# Nanobody mutations against a methyltransferase

The target is a methyltransferase type 11 domain-containing protein from Actinomycetes.

Target sequence: MSALVPRDEVVDTRVVTSEPFGMFEAMYAGAEAGGAEPPWDYGAPRPQFVEWAEAQDLSGGGRPALVIGCGYGADAEFLASLGFLTTAFDFAPTAIAGARRKHPDSQVNYLVADVLHLPREWQGVFDLVVESLTVQSMPPEQHPVAARNIAALVAPEGTLLVLATTREEDSEVKGPPWPLTRAELKEFVDGDLVMRRLERIEGGSWWRAELSRGRERPDASANQAASDP

Starting nanobody, numbered sequentially along its chain: QVQLQESGGGLVQPGSSLRLSCAASGFTFDDYVMAWVRQAPGKGPEWVSSISPSIGISWYATSVKGRFSISRDNPSKTLYLQMNSLRPEDSAVYYCARLGRGPRPFEYDYRGQGTQVTVSS

All structures and changes in binding described here are computed predictions, not experimental observations.

## CDR3 and CDR2 against the target's loops

Q: Trial 1 makes E107G in the binder's CDR3. What does removing this side chain do?

A: It is predicted to improve binding, and the variant becomes the incumbent, the best design so far. Glu107 rests against target Gly61, which Gly107 only grazes. The binder shifts, bringing its Phe106 against target Arg63 and its Arg101 near the similarly charged target Arg215. Glycine may let CDR3 settle more comfortably along the target's loop.

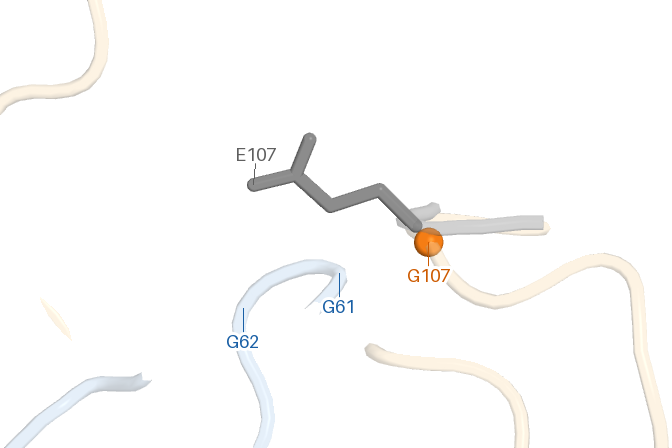
E107G beside target Gly61 and Gly62, with old side chains in gray, new ones in orange and target residues in blue. Throughout, dashed lines are the polar contacts of just the one model drawn; some don't hold up in repeat predictions, and the text doesn't count them.

Q: Trial 2 combines S54G and I57L in CDR2 with P105R in CDR3. How does it fare?

A: The trio is predicted to improve binding and is kept. Gly54 gives up serine's hydrogen bond to the backbone of target Glu121, while Leu57, like isoleucine, covers target Trp122 and Phe126. Unlike proline, Arg105 reaches target Arg63, despite their shared charge. In the shifted pose, binder Lys65 hydrogen-bonds to the backbone of target Ser106. No single mutation can take the credit.

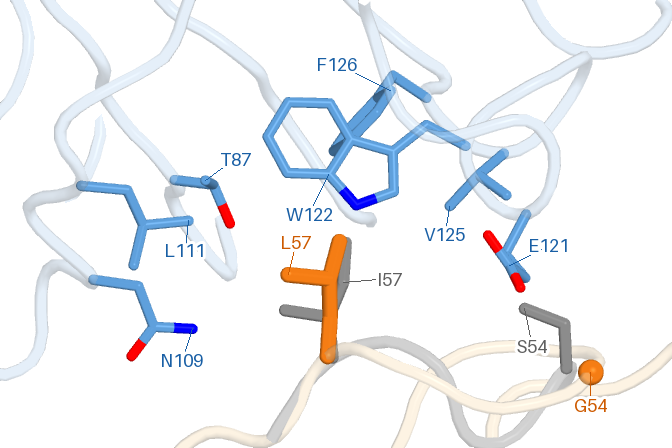
I57L and S54G near target Glu121, Trp122 and Phe126.

Q: What follows from T28V in CDR1 and L99I in CDR3, in trial 3?

A: Predicted binding hardly changes, so the incumbent stays. Binder position 28 has no lasting contact either way. Leu99 lies against target Gly62 and Arg63, whereas Ile99 keeps only Gly62, and binder Lys65 loses its hydrogen bond. These losses appear tolerable here.

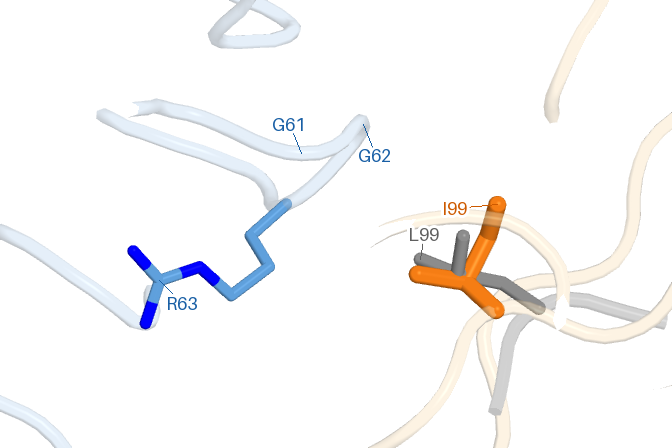
L99I beside target Gly61, Gly62 and Arg63.

Q: Trial 4 pairs S52R in CDR2 with R101S in CDR3. What happens?

A: The pair is predicted to impair binding severely and is dropped. In the incumbent, Ser52 grazes target Val125 and Arg101 has no stable partner. The variant cannot be placed reliably, so it is only an inference that arginine is too bulky and charged for the space beside that valine.

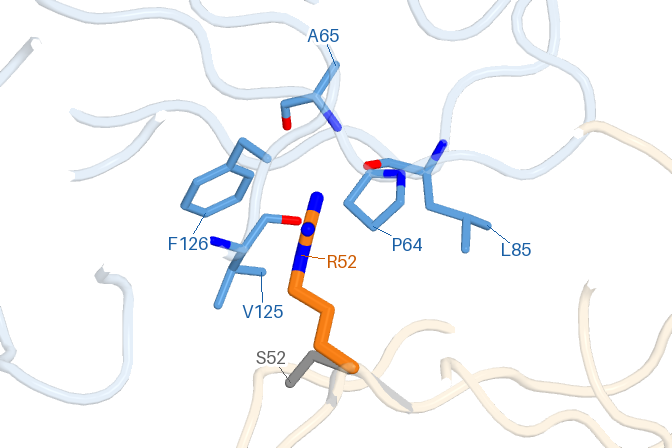
S52R, laid onto the incumbent's pose, near target Pro64, Val125 and Phe126.

Q: How does trial 5 do, with S50D and S58A in CDR2 and R105H in CDR3?

A: This set is predicted to impair binding greatly, and the incumbent stands. Beforehand, binder Ser50 touches target Leu85, the backbone of binder Ser58 hydrogen-bonds to target Asn109, and binder Arg105 meets target Arg63. Afterwards, no trustworthy pose emerges. Burying aspartate's charge against leucine could be costly, but that mutation is not tested alone.

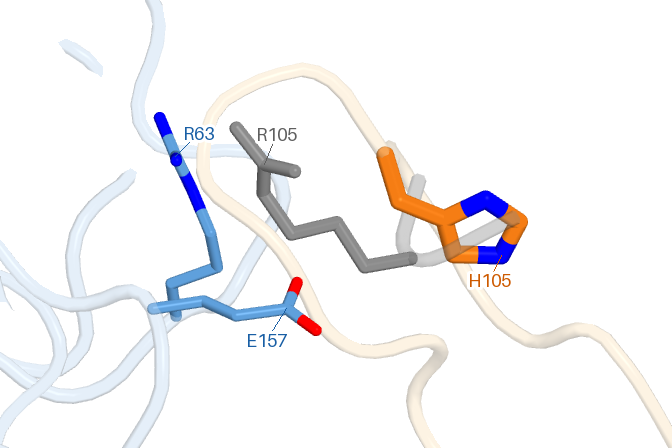
R105H near target Arg63 and Glu157.

## The hydrophobic patches under CDR1 and CDR2

Q: Trial 6 makes V33I in CDR1 and P103S in CDR3. What is the effect?

A: Together they are predicted to impair binding, so neither is kept. Val33 sits on target Pro64, and Ile33 also reaches target Leu85. Binder position 103, previously free, gains a backbone hydrogen bond to target Glu157. Added contacts do not explain the loss; the pose shifts, perhaps through crowding or a loosened CDR3.

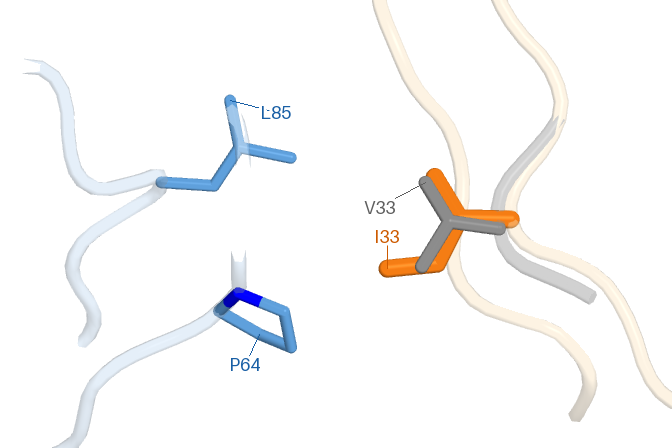
V33I beside target Pro64 and Leu85.

Q: Trial 7 restores a starting CDR2 residue with L57I. Does the isomer matter?

A: Binding is predicted to stay about the same, and Leu57 remains. Both side chains lie against the aromatic rings of target Trp122 and Phe126, which seem to accept either shape. The gain in trial 2 therefore probably owes more to its other mutations.

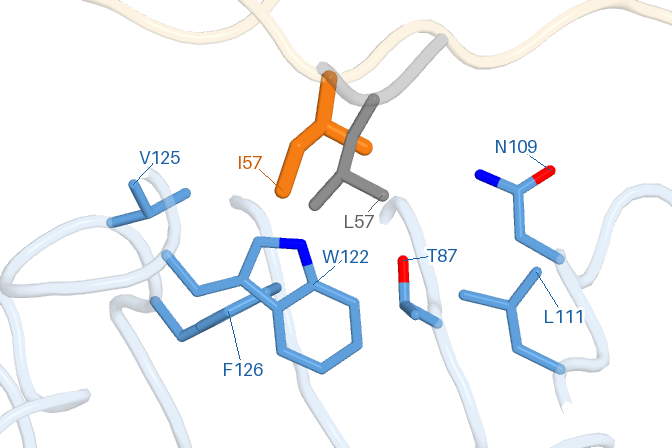
L57I beside target Trp122, Val125 and Phe126.

## CDR3 and its neighbouring loops

Q: Trial 8 brings G100A and F106G into CDR3. How does it compare?

A: The pair is predicted to improve binding, giving a new incumbent. Binder position 100 has no steady partner before or after. Phe106 by now only brushes target Arg63, and Gly106 brushes both Arg63 and Gly61 as the pose moves. Such light contacts explain little, though a change in loop shape might.

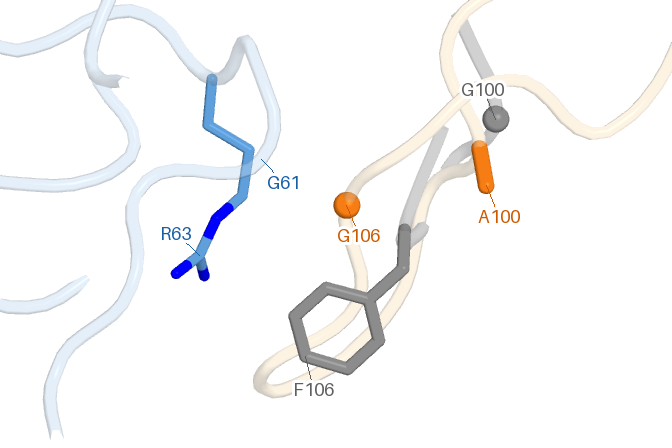
F106G and G100A near target Gly61 and Arg63.

Q: What does the CDR3 reversion R105P do in trial 9?

A: It is predicted to impair binding, so Arg105 stays. The backbone of Arg105 hydrogen-bonds to target Arg63, while Pro105 makes no lasting contact. Proline lacks an amide hydrogen and restricts the chain, so the cost may lie in backbone geometry more than in lost charge.

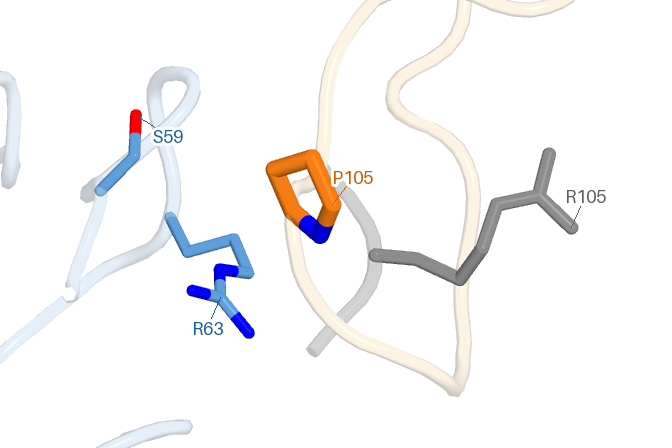
R105P near target Ser59 and Arg63, with the old binder laid onto the new pose.

Q: Trial 10 joins S52R and I55P in CDR2 to R101Y in CDR3. What results?

A: The combination is predicted to impair binding sharply and is discarded. The original contacts are all faint: Ser52 with target Val125, Ile55 with target Glu121, and Arg101 with target Arg217 and Asp219. The variant has no dependable pose. Sharing S52R with trial 4 makes that mutation a suspect, without isolating it.

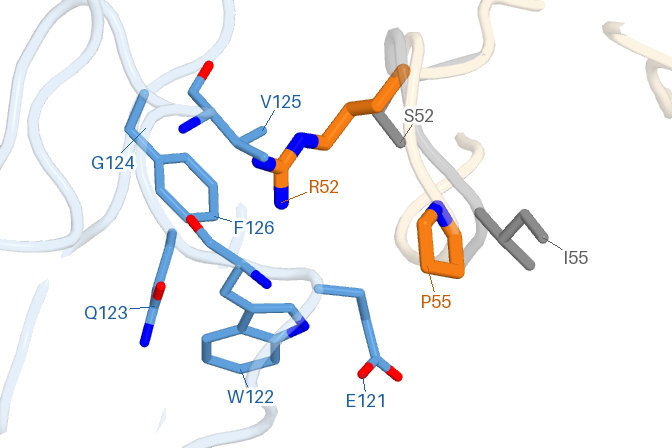
S52R and I55P, laid onto the incumbent's pose, near target Glu121, Trp122 and Val125.

Q: In trial 11, CDR3 takes P103Y and R105E. What changes?

A: Predicted binding is roughly level, and the incumbent holds. Pro103 rests on target Glu157, whereas Tyr103 only skims it and target Arg63. Glu105 loses the backbone hydrogen bond to Arg63, so either that bond is dispensable or the tyrosine and shifted pose compensate.

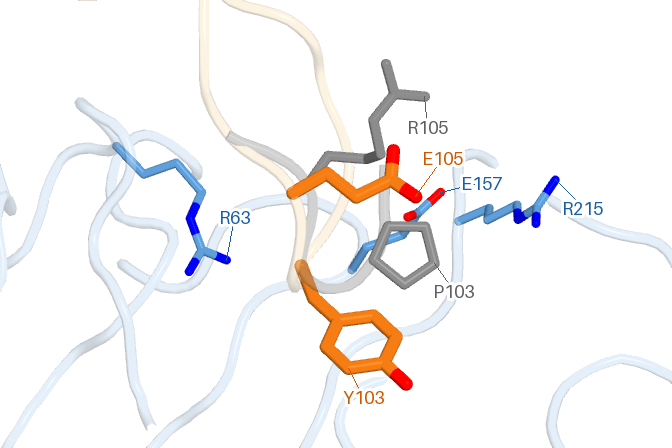
P103Y and R105E near target Arg63, Glu157 and Arg215.

Q: What comes of L99Y and G102T, both in CDR3, in trial 12?

A: They are predicted to impair binding heavily and are not kept. Tyr99 lies on target Gly61 and Gly62, where leucine covers Gly62 and Arg63. Binder position 102 trades a light touch on target Glu157 for one on Arg63. The larger ring may displace CDR3, although threonine could also strain a bend that glycine allows.

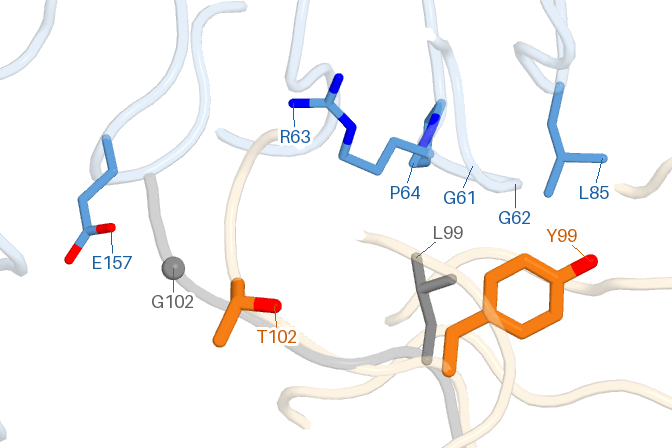
L99Y and G102T near target Gly61, Gly62, Arg63 and Glu157.

Q: Trial 13 couples F27G in CDR1 with L99I in CDR3. How does it fare?

A: This pairing is predicted to impair binding and is set aside. Ile99 only grazes target Gly61 to Arg63, loosening leucine's packing, though binder Gly102 gains a backbone hydrogen bond to Arg63. Binder position 27 has no steady contact either way. Since trial 3 tolerates L99I, losing Phe27 may remove internal support for CDR1.

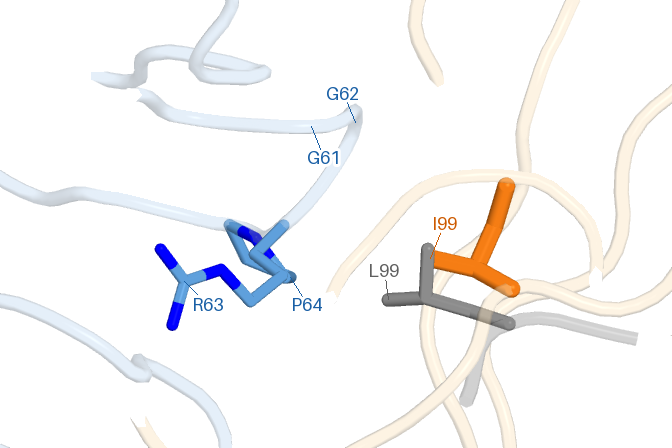
L99I beside target Gly61, Gly62, Arg63 and Pro64.

Q: Trial 14 makes T28L and D31E in CDR1 and G102Y in CDR3. What is the net effect?

A: No clear change in binding is predicted, so the incumbent remains. Asp31's salt bridge to target Arg217 disappears, and Glu31 lies near the similarly charged target Asp219. Binder position 28 brushes target Ala220 instead of Ser221. Tyr102 presses on target Glu157 and Asp219, where glycine only skims Glu157. Binder Arg98 hydrogen-bonds to target Ser221, and binder Arg104 meets Glu157. Gains and losses plausibly cancel.

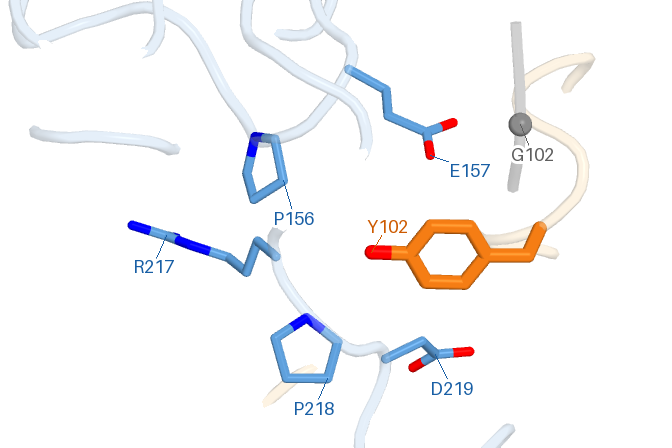
G102Y near target Glu157, Arg217 and Asp219.

Q: How do I55G in CDR2 and P103N in CDR3 perform in trial 15?

A: They are predicted to improve binding and join the incumbent. Gly55 loses isoleucine's faint contact with target Glu121. Asn103 merely brushes target Arg63 and Glu157, where proline rests on Glu157. As the pose shifts, however, binder Arg104 gains a backbone hydrogen bond to Arg63, which more flexible loops may permit.

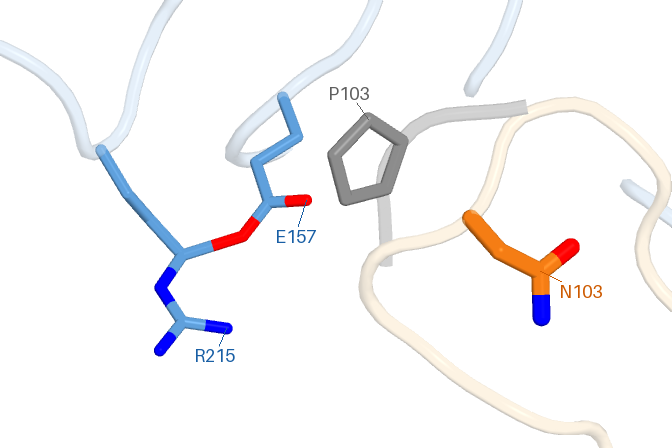
P103N near target Glu157 and Arg215.

Q: Trial 16 changes each CDR, with V33A, L57I and R105S. What happens?

A: The trio is predicted to impair binding strongly and is dropped. Ala33 loses valine's contact with target Pro64, and binder Ser50 leaves target Leu85, though binder Arg104 gains a hydrogen bond to target Gln56. Ile57 still covers the aromatic pair, and Ser105, like arginine, skims the target's Ser59 to Arg63 loop. With L57I neutral in trial 7, lost hydrophobic packing is a likely cause.

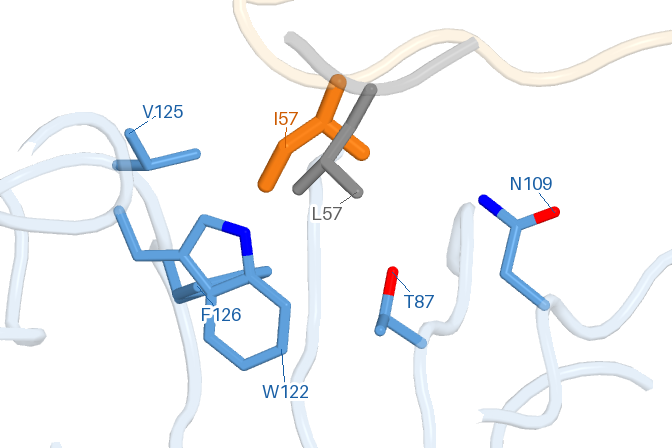
L57I near target Trp122, Val125 and Phe126.

## The whole interface

The best design comes from trial 15. It carries S54G, I55G, I57L, G100A, P103N, P105R, F106G and E107G, which together are predicted to improve binding greatly over the start.

Final sequence: QVQLQESGGGLVQPGSSLRLSCAASGFTFDDYVMAWVRQAPGKGPEWVSSISPGGGLSWYATSVKGRFSISRDNPSKTLYLQMNSLRPEDSAVYYCARLARGNRRGGYDYRGQGTQVTVSS

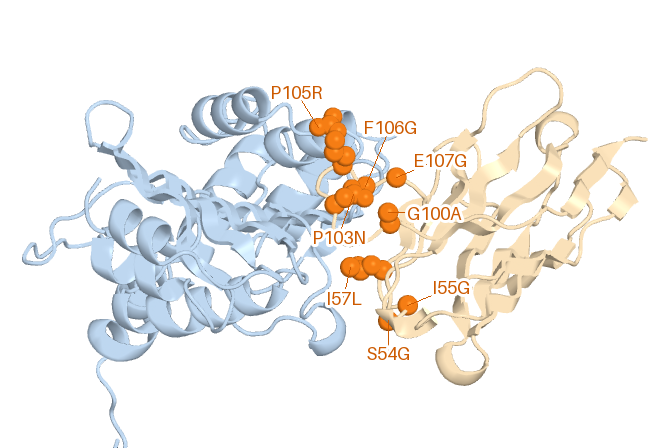
The final complex, with the target pale blue, the binder pale orange and side chains that differ from the start as orange spheres.

The predictions favor hydrophobic cover for target Pro64 and Leu85, supplied by binder Val33, Trp47 and Trp59 beside a small, neutral Ser50. Either leucine or isoleucine at binder position 57 suits target Trp122 and Phe126. Hydrogen bonds involving backbone atoms link binder Ser58, Trp59, Thr62 and Lys65 to target Asn109, Thr86, Asp105 and Ser106, respectively.

Along target Gly61 to Arg63, they favor Leu99 for packing and a pliable CDR3 with glycines at 106 and 107, bonding through the backbones of Arg104 and Gly107. They disfavor proline at binder position 105. Less certainly, because these mutations come with others, they argue against arginine at 52, aspartate at 50, tyrosine at 99, glycine at 27 and resizing Val33.